The target was the anti-sigma F factor antagonist from Bacillota.

Target sequence: MTPEIEVLDSTLVARLQGELDMKVTDSMRSALDQALDTSGAKHLLFDLRQVSFIDSSGLGVILGRYRRIVDKGGRLGFVNVEPPVRRVLELSGVLRISTEFQDEHQAVAELARGGLA

Starting nanobody, numbered sequentially along the chain: QVQLQESGGGLVQAGESLRLSCAASGGTSGLDIMGWFRQAPGKEREFVASISWSDGSTYAMDFVKGRFTISRDNSKNTLYLQMNSLKPEDTAVYYCAAITLGYVGGKRTSGLYWGQGTQVTVSS

This is the structural model for those sequences.
Amino acid sequence: MTPEIEVLDSTLVARLQGELDMKVTDSMRSALDQALDTSGAKHLLFDLRQVSFIDSSGLGVILGRYRRIVDKGGRLGFVNVEPPVRRVLELSGVLRISTEFQDEHQAVAELARGGLA
Amino acid sequence: QVQLQESGGGLVQAGESLRLSCAASGGTSGLDIMGWFRQAPGKEREFVASISWSDGSTYAMDFVKGRFTISRDNSKNTLYLQMNSLKPEDTAVYYCAAITLGYVGGKRTSGLYWGQGTQVTVSS
């Protein structure tokens, strides 16, 4: 998989697609790590509109990237989470350490305010 | 179809320990994630800890770090929660939950299953 990645106001926006499982973990990890390394982004936002499935291996990549940004006071956000994917995020505890936003624009604006909101 | 049975709850004094178990049976071949949730009276159910069934990696909420340890025994399809230094605030019904992977109509899918819960009561 090749996520669509854009950095806006210190937030890395990653738009993922398809089934997030072991078939894509190496490529997903590499792309996200490279983007974080080159951009220095503080926050991480995943847009899951085109994601139909996620399992523990896909979650592991997401959580591993979250661990990278938490050292800088970074936050993890999600937009466009469909019900099948939401249940996995809920069980894993990811929704307890993250924020769900209405859309990407709201998310980037709120994350850009940093720890104020 | 996975069936989950919790055990190990009970009444204990603050500072004491309990070990919860959750045995998974039935259609367990697709087990992917198991975790613990708790629900105190009048509160919404909250996440406590989870473990990946494939590689054993874990995640736990900050309010239990250092006190609770999640673990598994893959050979018995059993999830554990070791609860140390219990506080009255830990009083709740503790639920085991599991995500299983499968296919429906050729598409990847997941199922979510819950146990019946086990009561943990911590008196001061």
């Amino acid at each position: 998989m090749t996520p669509e990645i854009e950095v806006l106001d210190s937030t890395l926006v990653a738009r993922l697609q398809g089934e997030l499982d072991m078939k894509v973990t190496d490529s997903m990890r590499s792309a996200l790590d490279q983007a974080l390394d080159t951009s220095g982004a503080k926050h991480l936002l995943f847009d899951l509109r085109q994601v139909s499935f996620i399992d523990s291996s896909g979650l592991g990549v997401i959580l591993g990237r979250y661990r990278r940004i938490v050292d800088k006071g970074g936050r993890l956000g999600f937009v466009n989470v469909e019900p099948p994917v939401r249940r996995v995020l809920e069980l894993s505890g990811v929704l307890r350490i993250s924020t769900e936003f209405q859309d990407e624009h709201q998310a980037v604006a709120e994350l850009a305010r940093g720890g104020l909101a | 179809q996975v069936q989950l049975q919790e055990s190990g709850g009970g009444l204990v004094q603050a500072g004491e320990s309990l070990r919860l178990s959750c045995a998974a049976s039935g259609g367990t071949s697709g087990l992917d994630i198991m975790g613990w949730f708790r629900q105190a009276p009048g509160k919404e159910r909250e996440f406590v800890a989870s473990i990946s069934w494939s590689d054993g990696s874990t995640y736990a909420m900050d309010f239990v770090k250092g006190r609770f340890t999640i673990s598994r025994d893959n050979s018995k399809n059993t999830l554990y929660l070791q609860m140390n230094s219990l506080k009255p605030e830990d009083t709740a019904v503790y639920y085991c939950a599991a995500i299983t992977l499968g296919y429906v109509g050729g598409k990847r899918t997941s199922g979510l299953y819950w146990g019946q819960g086990t009561q943990v009561t911590v008196s001061s």

All structures and changes in binding described here were predicted by computation, not measured.

The first mutant changed the binder's aspartate 32 to threonine. In CDR1, Asp32 lay against the target's Asp55 and Ser56, hydrogen bonding to the serine's side chain and backbone. When it came to this mutation, predicted binding got far worse. No reliable pose emerged, suggesting that those hydrogen bonds mattered more than any repulsion from Asp55.

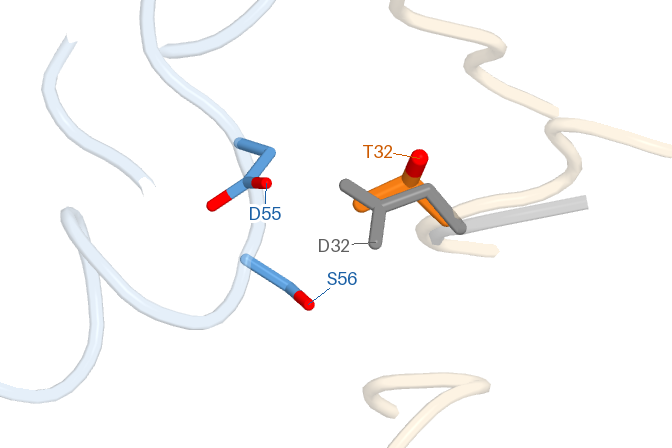
Aspartate 32 to threonine, overlaid on the earlier pose near Asp55 and Ser56, with the old side chain gray, the new one orange and target residues blue. In every panel, a dashed line is a polar contact in that particular model; some don't hold up in repeat predictions, and the text doesn't count them.

In CDR3, arginine 108 to threonine replaced a residue that touched the target's Glu19 and Phe53 and formed a salt bridge with Asp21. The model expected binding to fall steeply. It could not place the mutant with confidence, probably because threonine lacks the reach and charge for this acidic patch.

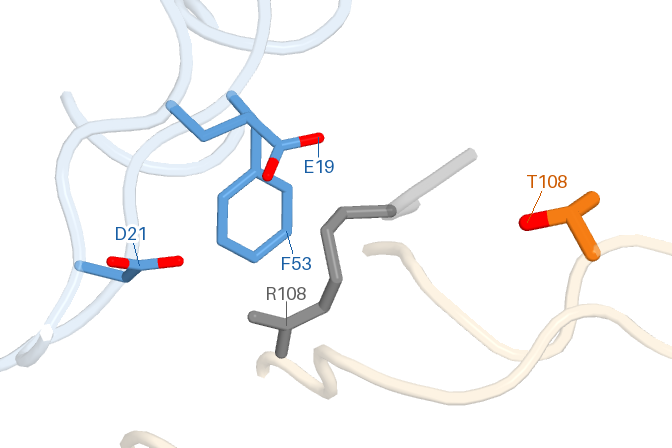
Arginine 108 to threonine, overlaid on the earlier pose near target Glu19, Asp21 and Phe53.

Serine 50 to lysine altered a CDR2 residue that sat against the target's Ser92 and hydrogen bonded to its backbone. This greatly lowered predicted affinity. No dependable complex was found, and a long, charged side chain may not have fitted so close to the target.

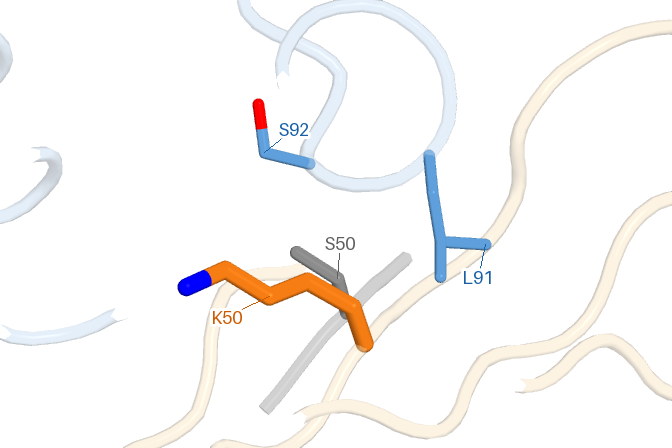
Serine 50 to lysine, with target Leu91 and Ser92.

Leucine 101 to valine shortened a CDR3 side chain resting on the target's Phe53 and Asp55. Predicted affinity improved, and this mutant became the working design. Val101 kept Phe53 but cleared Asp55, while the binder's Arg108 gained a salt bridge to Asp55 and a hydrogen bond from its own backbone to Glu19. The binder's Ile99 and Ser110 lost contact with target Arg87. A smaller hydrophobic group plausibly left the aspartate free to pair with the arginine.

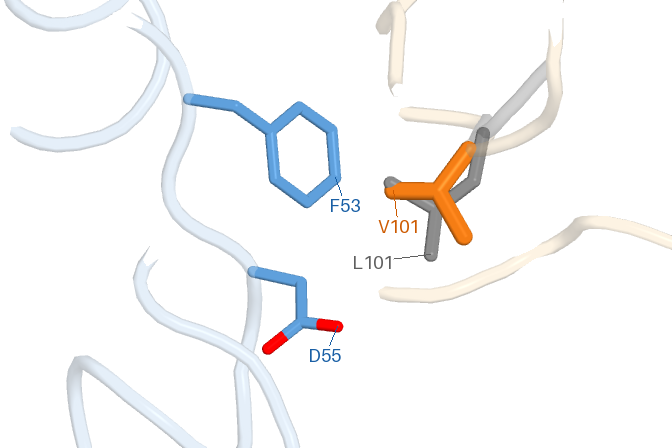
Leucine 101 to valine, with target Phe53 and Asp55.

Serine 52 to lysine changed a CDR2 residue that by then only grazed the target's Ser56. Under this mutation, computed affinity moved upward, and it was carried forward. Lys52 lay against Ser56, and the binder's Tyr59 moved from target Ile97 to Leu63. These contacts did not establish the cause of the gain.

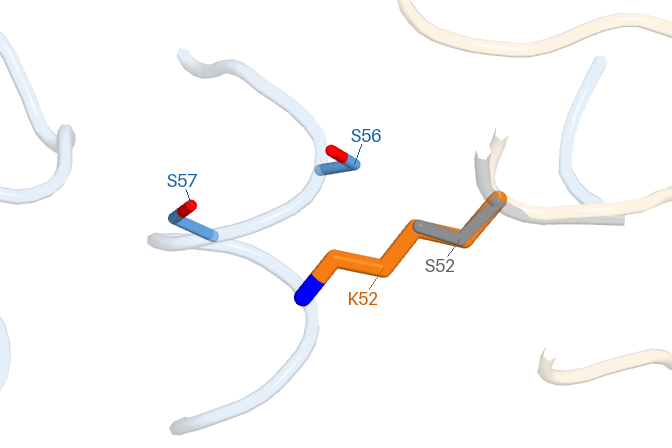
Serine 52 to lysine, with target Ser56 and Ser57.

Arginine 108 to lysine exchanged the binder residue that engaged the target's Glu19, Asp21 and Phe53 and lay near the like-charged Lys23. Modelled affinity was roughly maintained relative to the working design, which kept arginine. Lys108 preserved the Asp21 salt bridge and the packing on Glu19 and Phe53, though not the backbone hydrogen bond. A long, positive side chain appeared to be what counted.

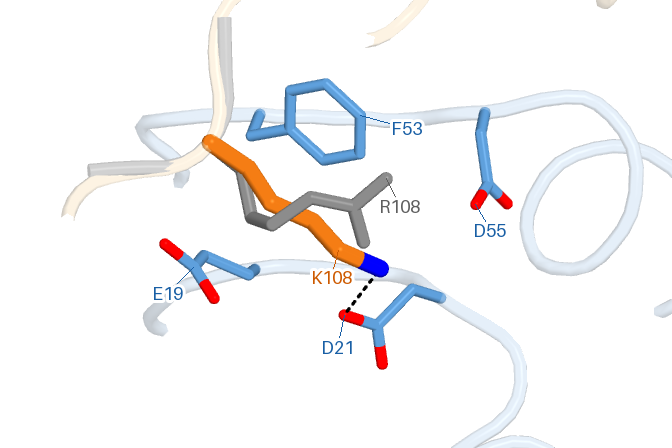
Arginine 108 to lysine, with target Glu19, Asp21, Phe53 and Asp55.

Leucine 112 to phenylalanine enlarged a CDR3 residue that touched only Arg87 on the target. Here predicted binding got better, and the mutation joined the working design. Phe112 covered Arg87, Val88 and Leu91, so the ring probably buried more of that helix's hydrophobic face. Elsewhere, the binder's Ala97 left Leu91, and its Asp32 was no longer close to the target's Asp55.

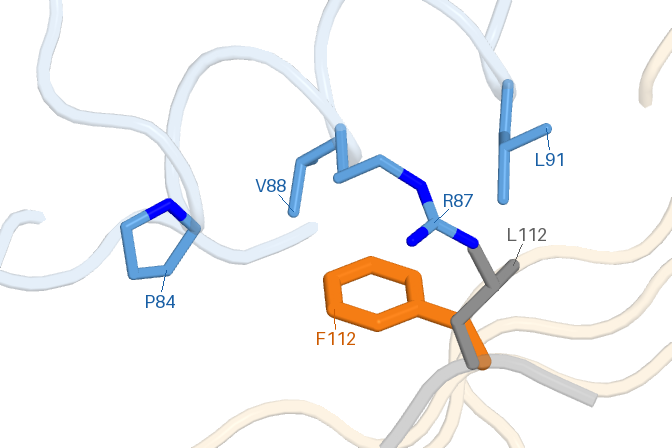
Leucine 112 to phenylalanine, with target Pro84, Arg87, Val88 and Leu91.

Tyrosine 59 to phenylalanine removed the hydroxyl from a CDR2 residue that hydrogen bonded to the backbone of target Ser56 and contacted Ser56, Leu59 and Leu63. The model expected binding to hold about level, and tyrosine stayed. Phe59 settled on the target's Gly93 and Ile97 instead, and the binder's Met61 reached Arg96. The new packing may have offset the lost hydrogen bond.

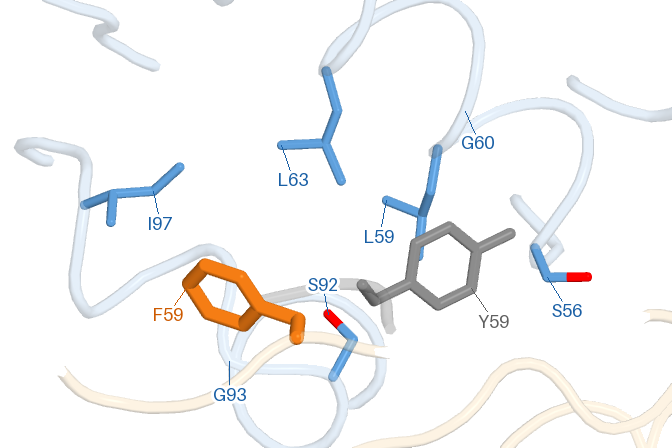
Tyrosine 59 to phenylalanine, with target residues including Ser56, Leu59, Leu63, Gly93 and Ile97.

Aspartate 32 to tyrosine put a ring where the binder hydrogen bonded to the side chain and backbone of target Ser56. This sharply lowered predicted affinity. As with threonine, there was no trustworthy pose, so neither a small nor a large hydroxyl-bearing residue seemed able to replace the carboxylate.

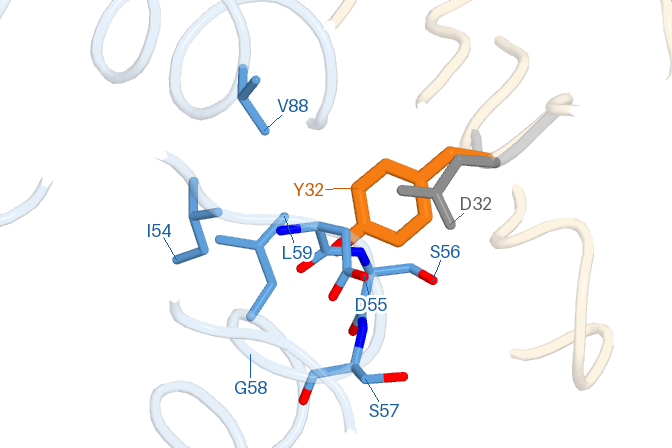
Aspartate 32 to tyrosine, overlaid on the earlier pose near target Asp55, Ser56 and their neighbors.

Valine 101 to isoleucine added a carbon to the binder's contact with target Phe53. Computed affinity declined from that of the working design, so valine remained. Ile101 touched both Phe53 and Asp55, as leucine had, and the binder's Tyr59 lost its hydrogen bond to Ser56. Extra hydrophobic bulk against the aspartate was a likely cost.

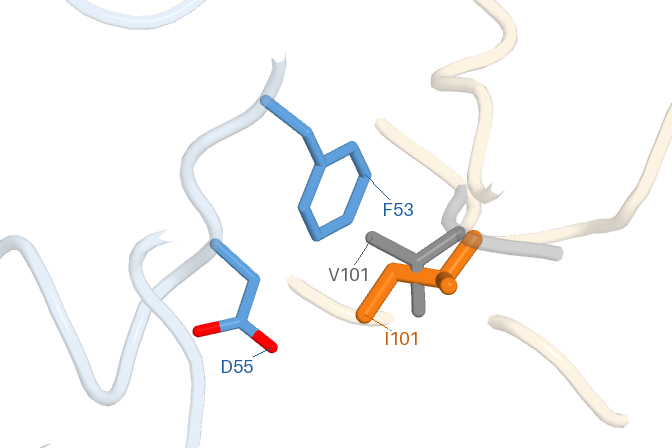
Valine 101 to isoleucine, with target Phe53 and Asp55.

Valine 101 to serine made the same contact with Phe53 small and polar. Under this change, predicted affinity moved far downward. Ser101 hydrogen bonded to the target's Asp55 but left Phe53, and the binder shifted, its Phe47 and Ser50 trading contacts with target Ser92 for Leu91. The position apparently needed hydrophobic contact with Phe53 as well as small size.

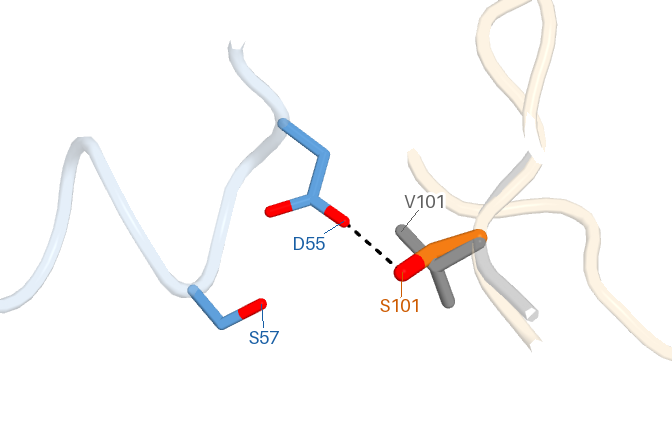
Valine 101 to serine, with the earlier binder overlaid on the new pose near target Asp55 and Ser57.

Lysine 52 to alanine trimmed the binder side chain lying against target Ser56. Modelled affinity was about maintained, and the working design kept lysine. Ala52 hardly reached Ser56, and the binder's Asp32 again approached Asp55. The earlier gain therefore seemed not to depend on lysine's charge or packing, and the contacts left it unexplained.

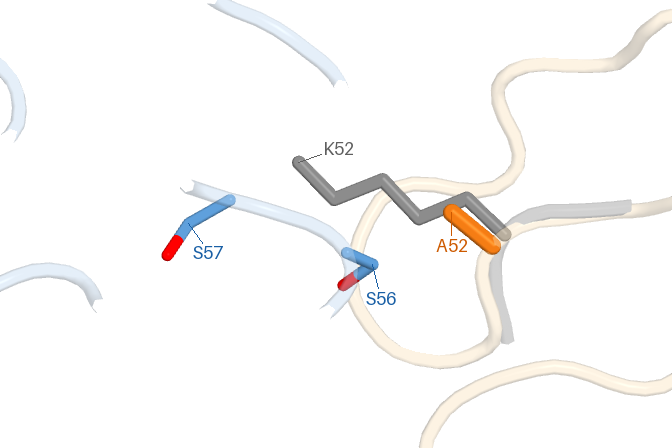
Lysine 52 to alanine, with target Ser56 and Ser57.

Serine 50 to methionine put a flexible, nonpolar chain at the binder's hydrogen bond to the backbone of target Ser92. With this mutation, predicted binding got worse, and it was dropped. Met50 scarcely met Ser92, and the binder lost the Ile33 contact with Ser92, the Phe47 contact with Arg96 and the Tyr59 hydrogen bond to Ser56. Added bulk and the missing hydroxyl probably loosened the surrounding fit.

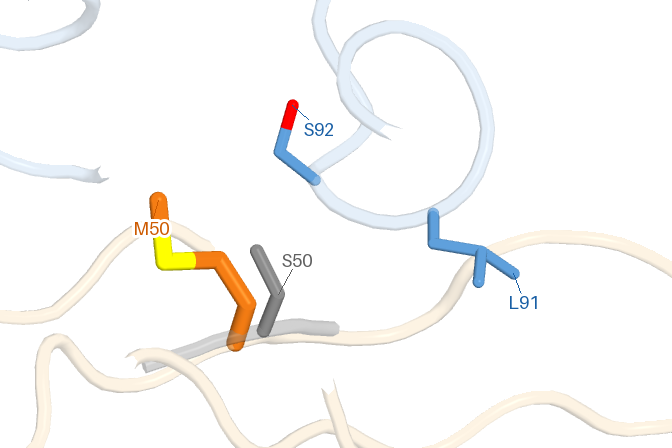
Serine 50 to methionine, with target Leu91 and Ser92.

Tyrosine 103 to tryptophan enlarged a CDR3 residue that only brushed the target's Lys23. The model expected binding to stay about the same, and the mutation was not kept. Trp103 made no consistent contact with the target, suggesting that this position contributed little.

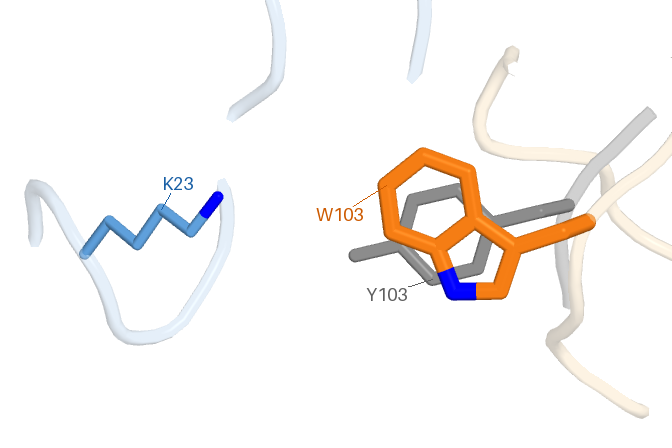
Tyrosine 103 to tryptophan, with target Lys23.

Serine 50 to isoleucine placed a branched, nonpolar group at the binder position that bonded to the backbone of target Ser92. This lowered predicted affinity, so serine stayed. Ile50 touched Ser92 without the hydrogen bond, while the binder's Ile33 lost Ser92 and its Tyr59 moved toward Ile97, giving up Leu63 and its bond to Ser56. As with lysine and methionine, a larger residue seemed a poor substitute for the small hydrogen bond donor.

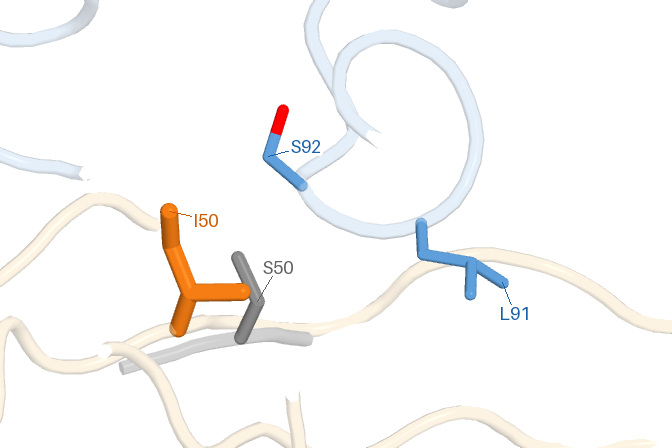
Serine 50 to isoleucine, with target Leu91 and Ser92.

Arginine 108 to asparagine shortened and neutralized the binder residue that formed salt bridges with the target's Asp21 and Asp55 and touched Glu19 and Phe53. Computed affinity showed a large decline from the working design. Asn108 held only Glu19, by packing and a hydrogen bond, and the pose shifted, pulling the binder's Phe47 off target Ser92 and Gly93. The positive charge had probably helped to anchor the whole binder.

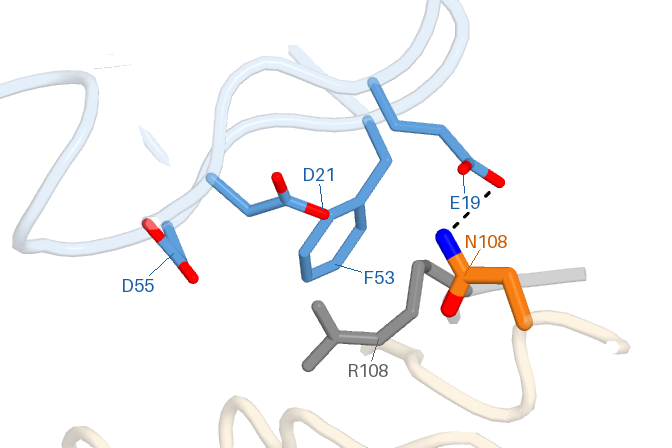
Arginine 108 to asparagine, with target Glu19, Asp21, Phe53 and Asp55.

Arginine 108 to glutamate reversed the binder's charge opposite target Glu19, Asp21 and Asp55. Under this mutation, predicted affinity moved steeply downward. No credible pose was found, consistent with repulsion among the carboxylates.

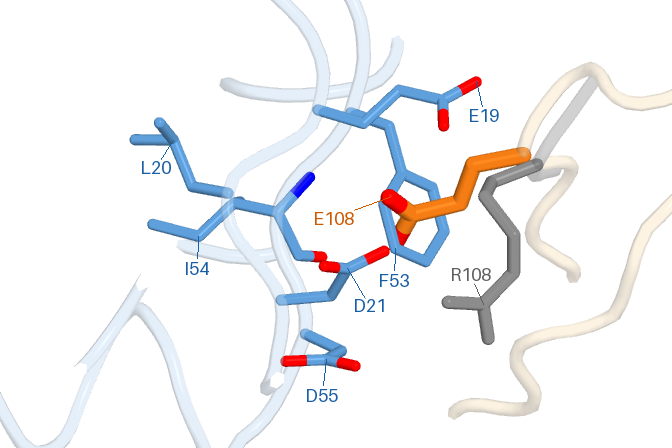
Arginine 108 to glutamate, overlaid on the earlier pose near target Glu19, Asp21, Phe53 and Asp55.

The best design overall combined leucine 101 to valine, serine 52 to lysine and leucine 112 to phenylalanine. It was predicted to bind far better than the starting nanobody, with a confidently modelled interface.

Final sequence: QVQLQESGGGLVQAGESLRLSCAASGGTSGLDIMGWFRQAPGKEREFVASIKWSDGSTYAMDFVKGRFTISRDNSKNTLYLQMNSLKPEDTAVYYCAAITVGYVGGKRTSGFYWGQGTQVTVSS

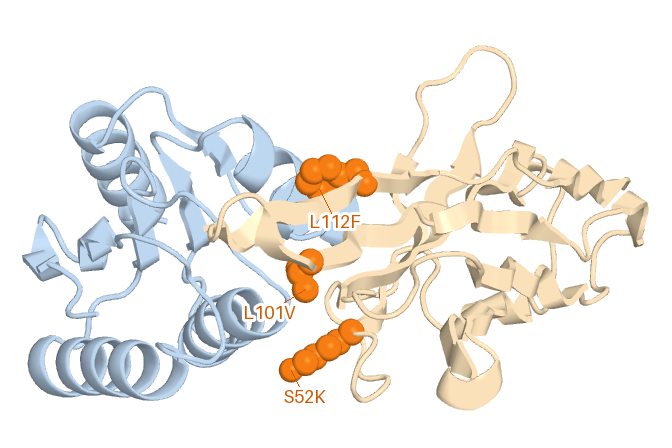
The final complex, with the target pale blue, the binder pale orange and the side chains that differ from the start as orange spheres.

The predictions favored a long, positive side chain at binder position 108, arginine or lysine, facing the target's Glu19, Asp21 and Asp55. They also favored aspartate at 32 to hydrogen bond with target Ser56, and serine at 50 for the backbone of Ser92. Among hydrophobic contacts, valine at 101 suited the target's Phe53, and phenylalanine at 112 suited Arg87, Val88 and Leu91. The binder's Phe37, Ile99 and Trp114 also met Leu91, and its Phe47 lay on Ser92, Gly93 and Arg96, though these were not varied. There was latitude for lysine or alanine at 52, tyrosine or phenylalanine at 59, and tyrosine or tryptophan at 103. The predictions argued against replacing Asp32, enlarging Ser50, using a larger or polar residue at 101, and putting a short neutral or acidic one at 108.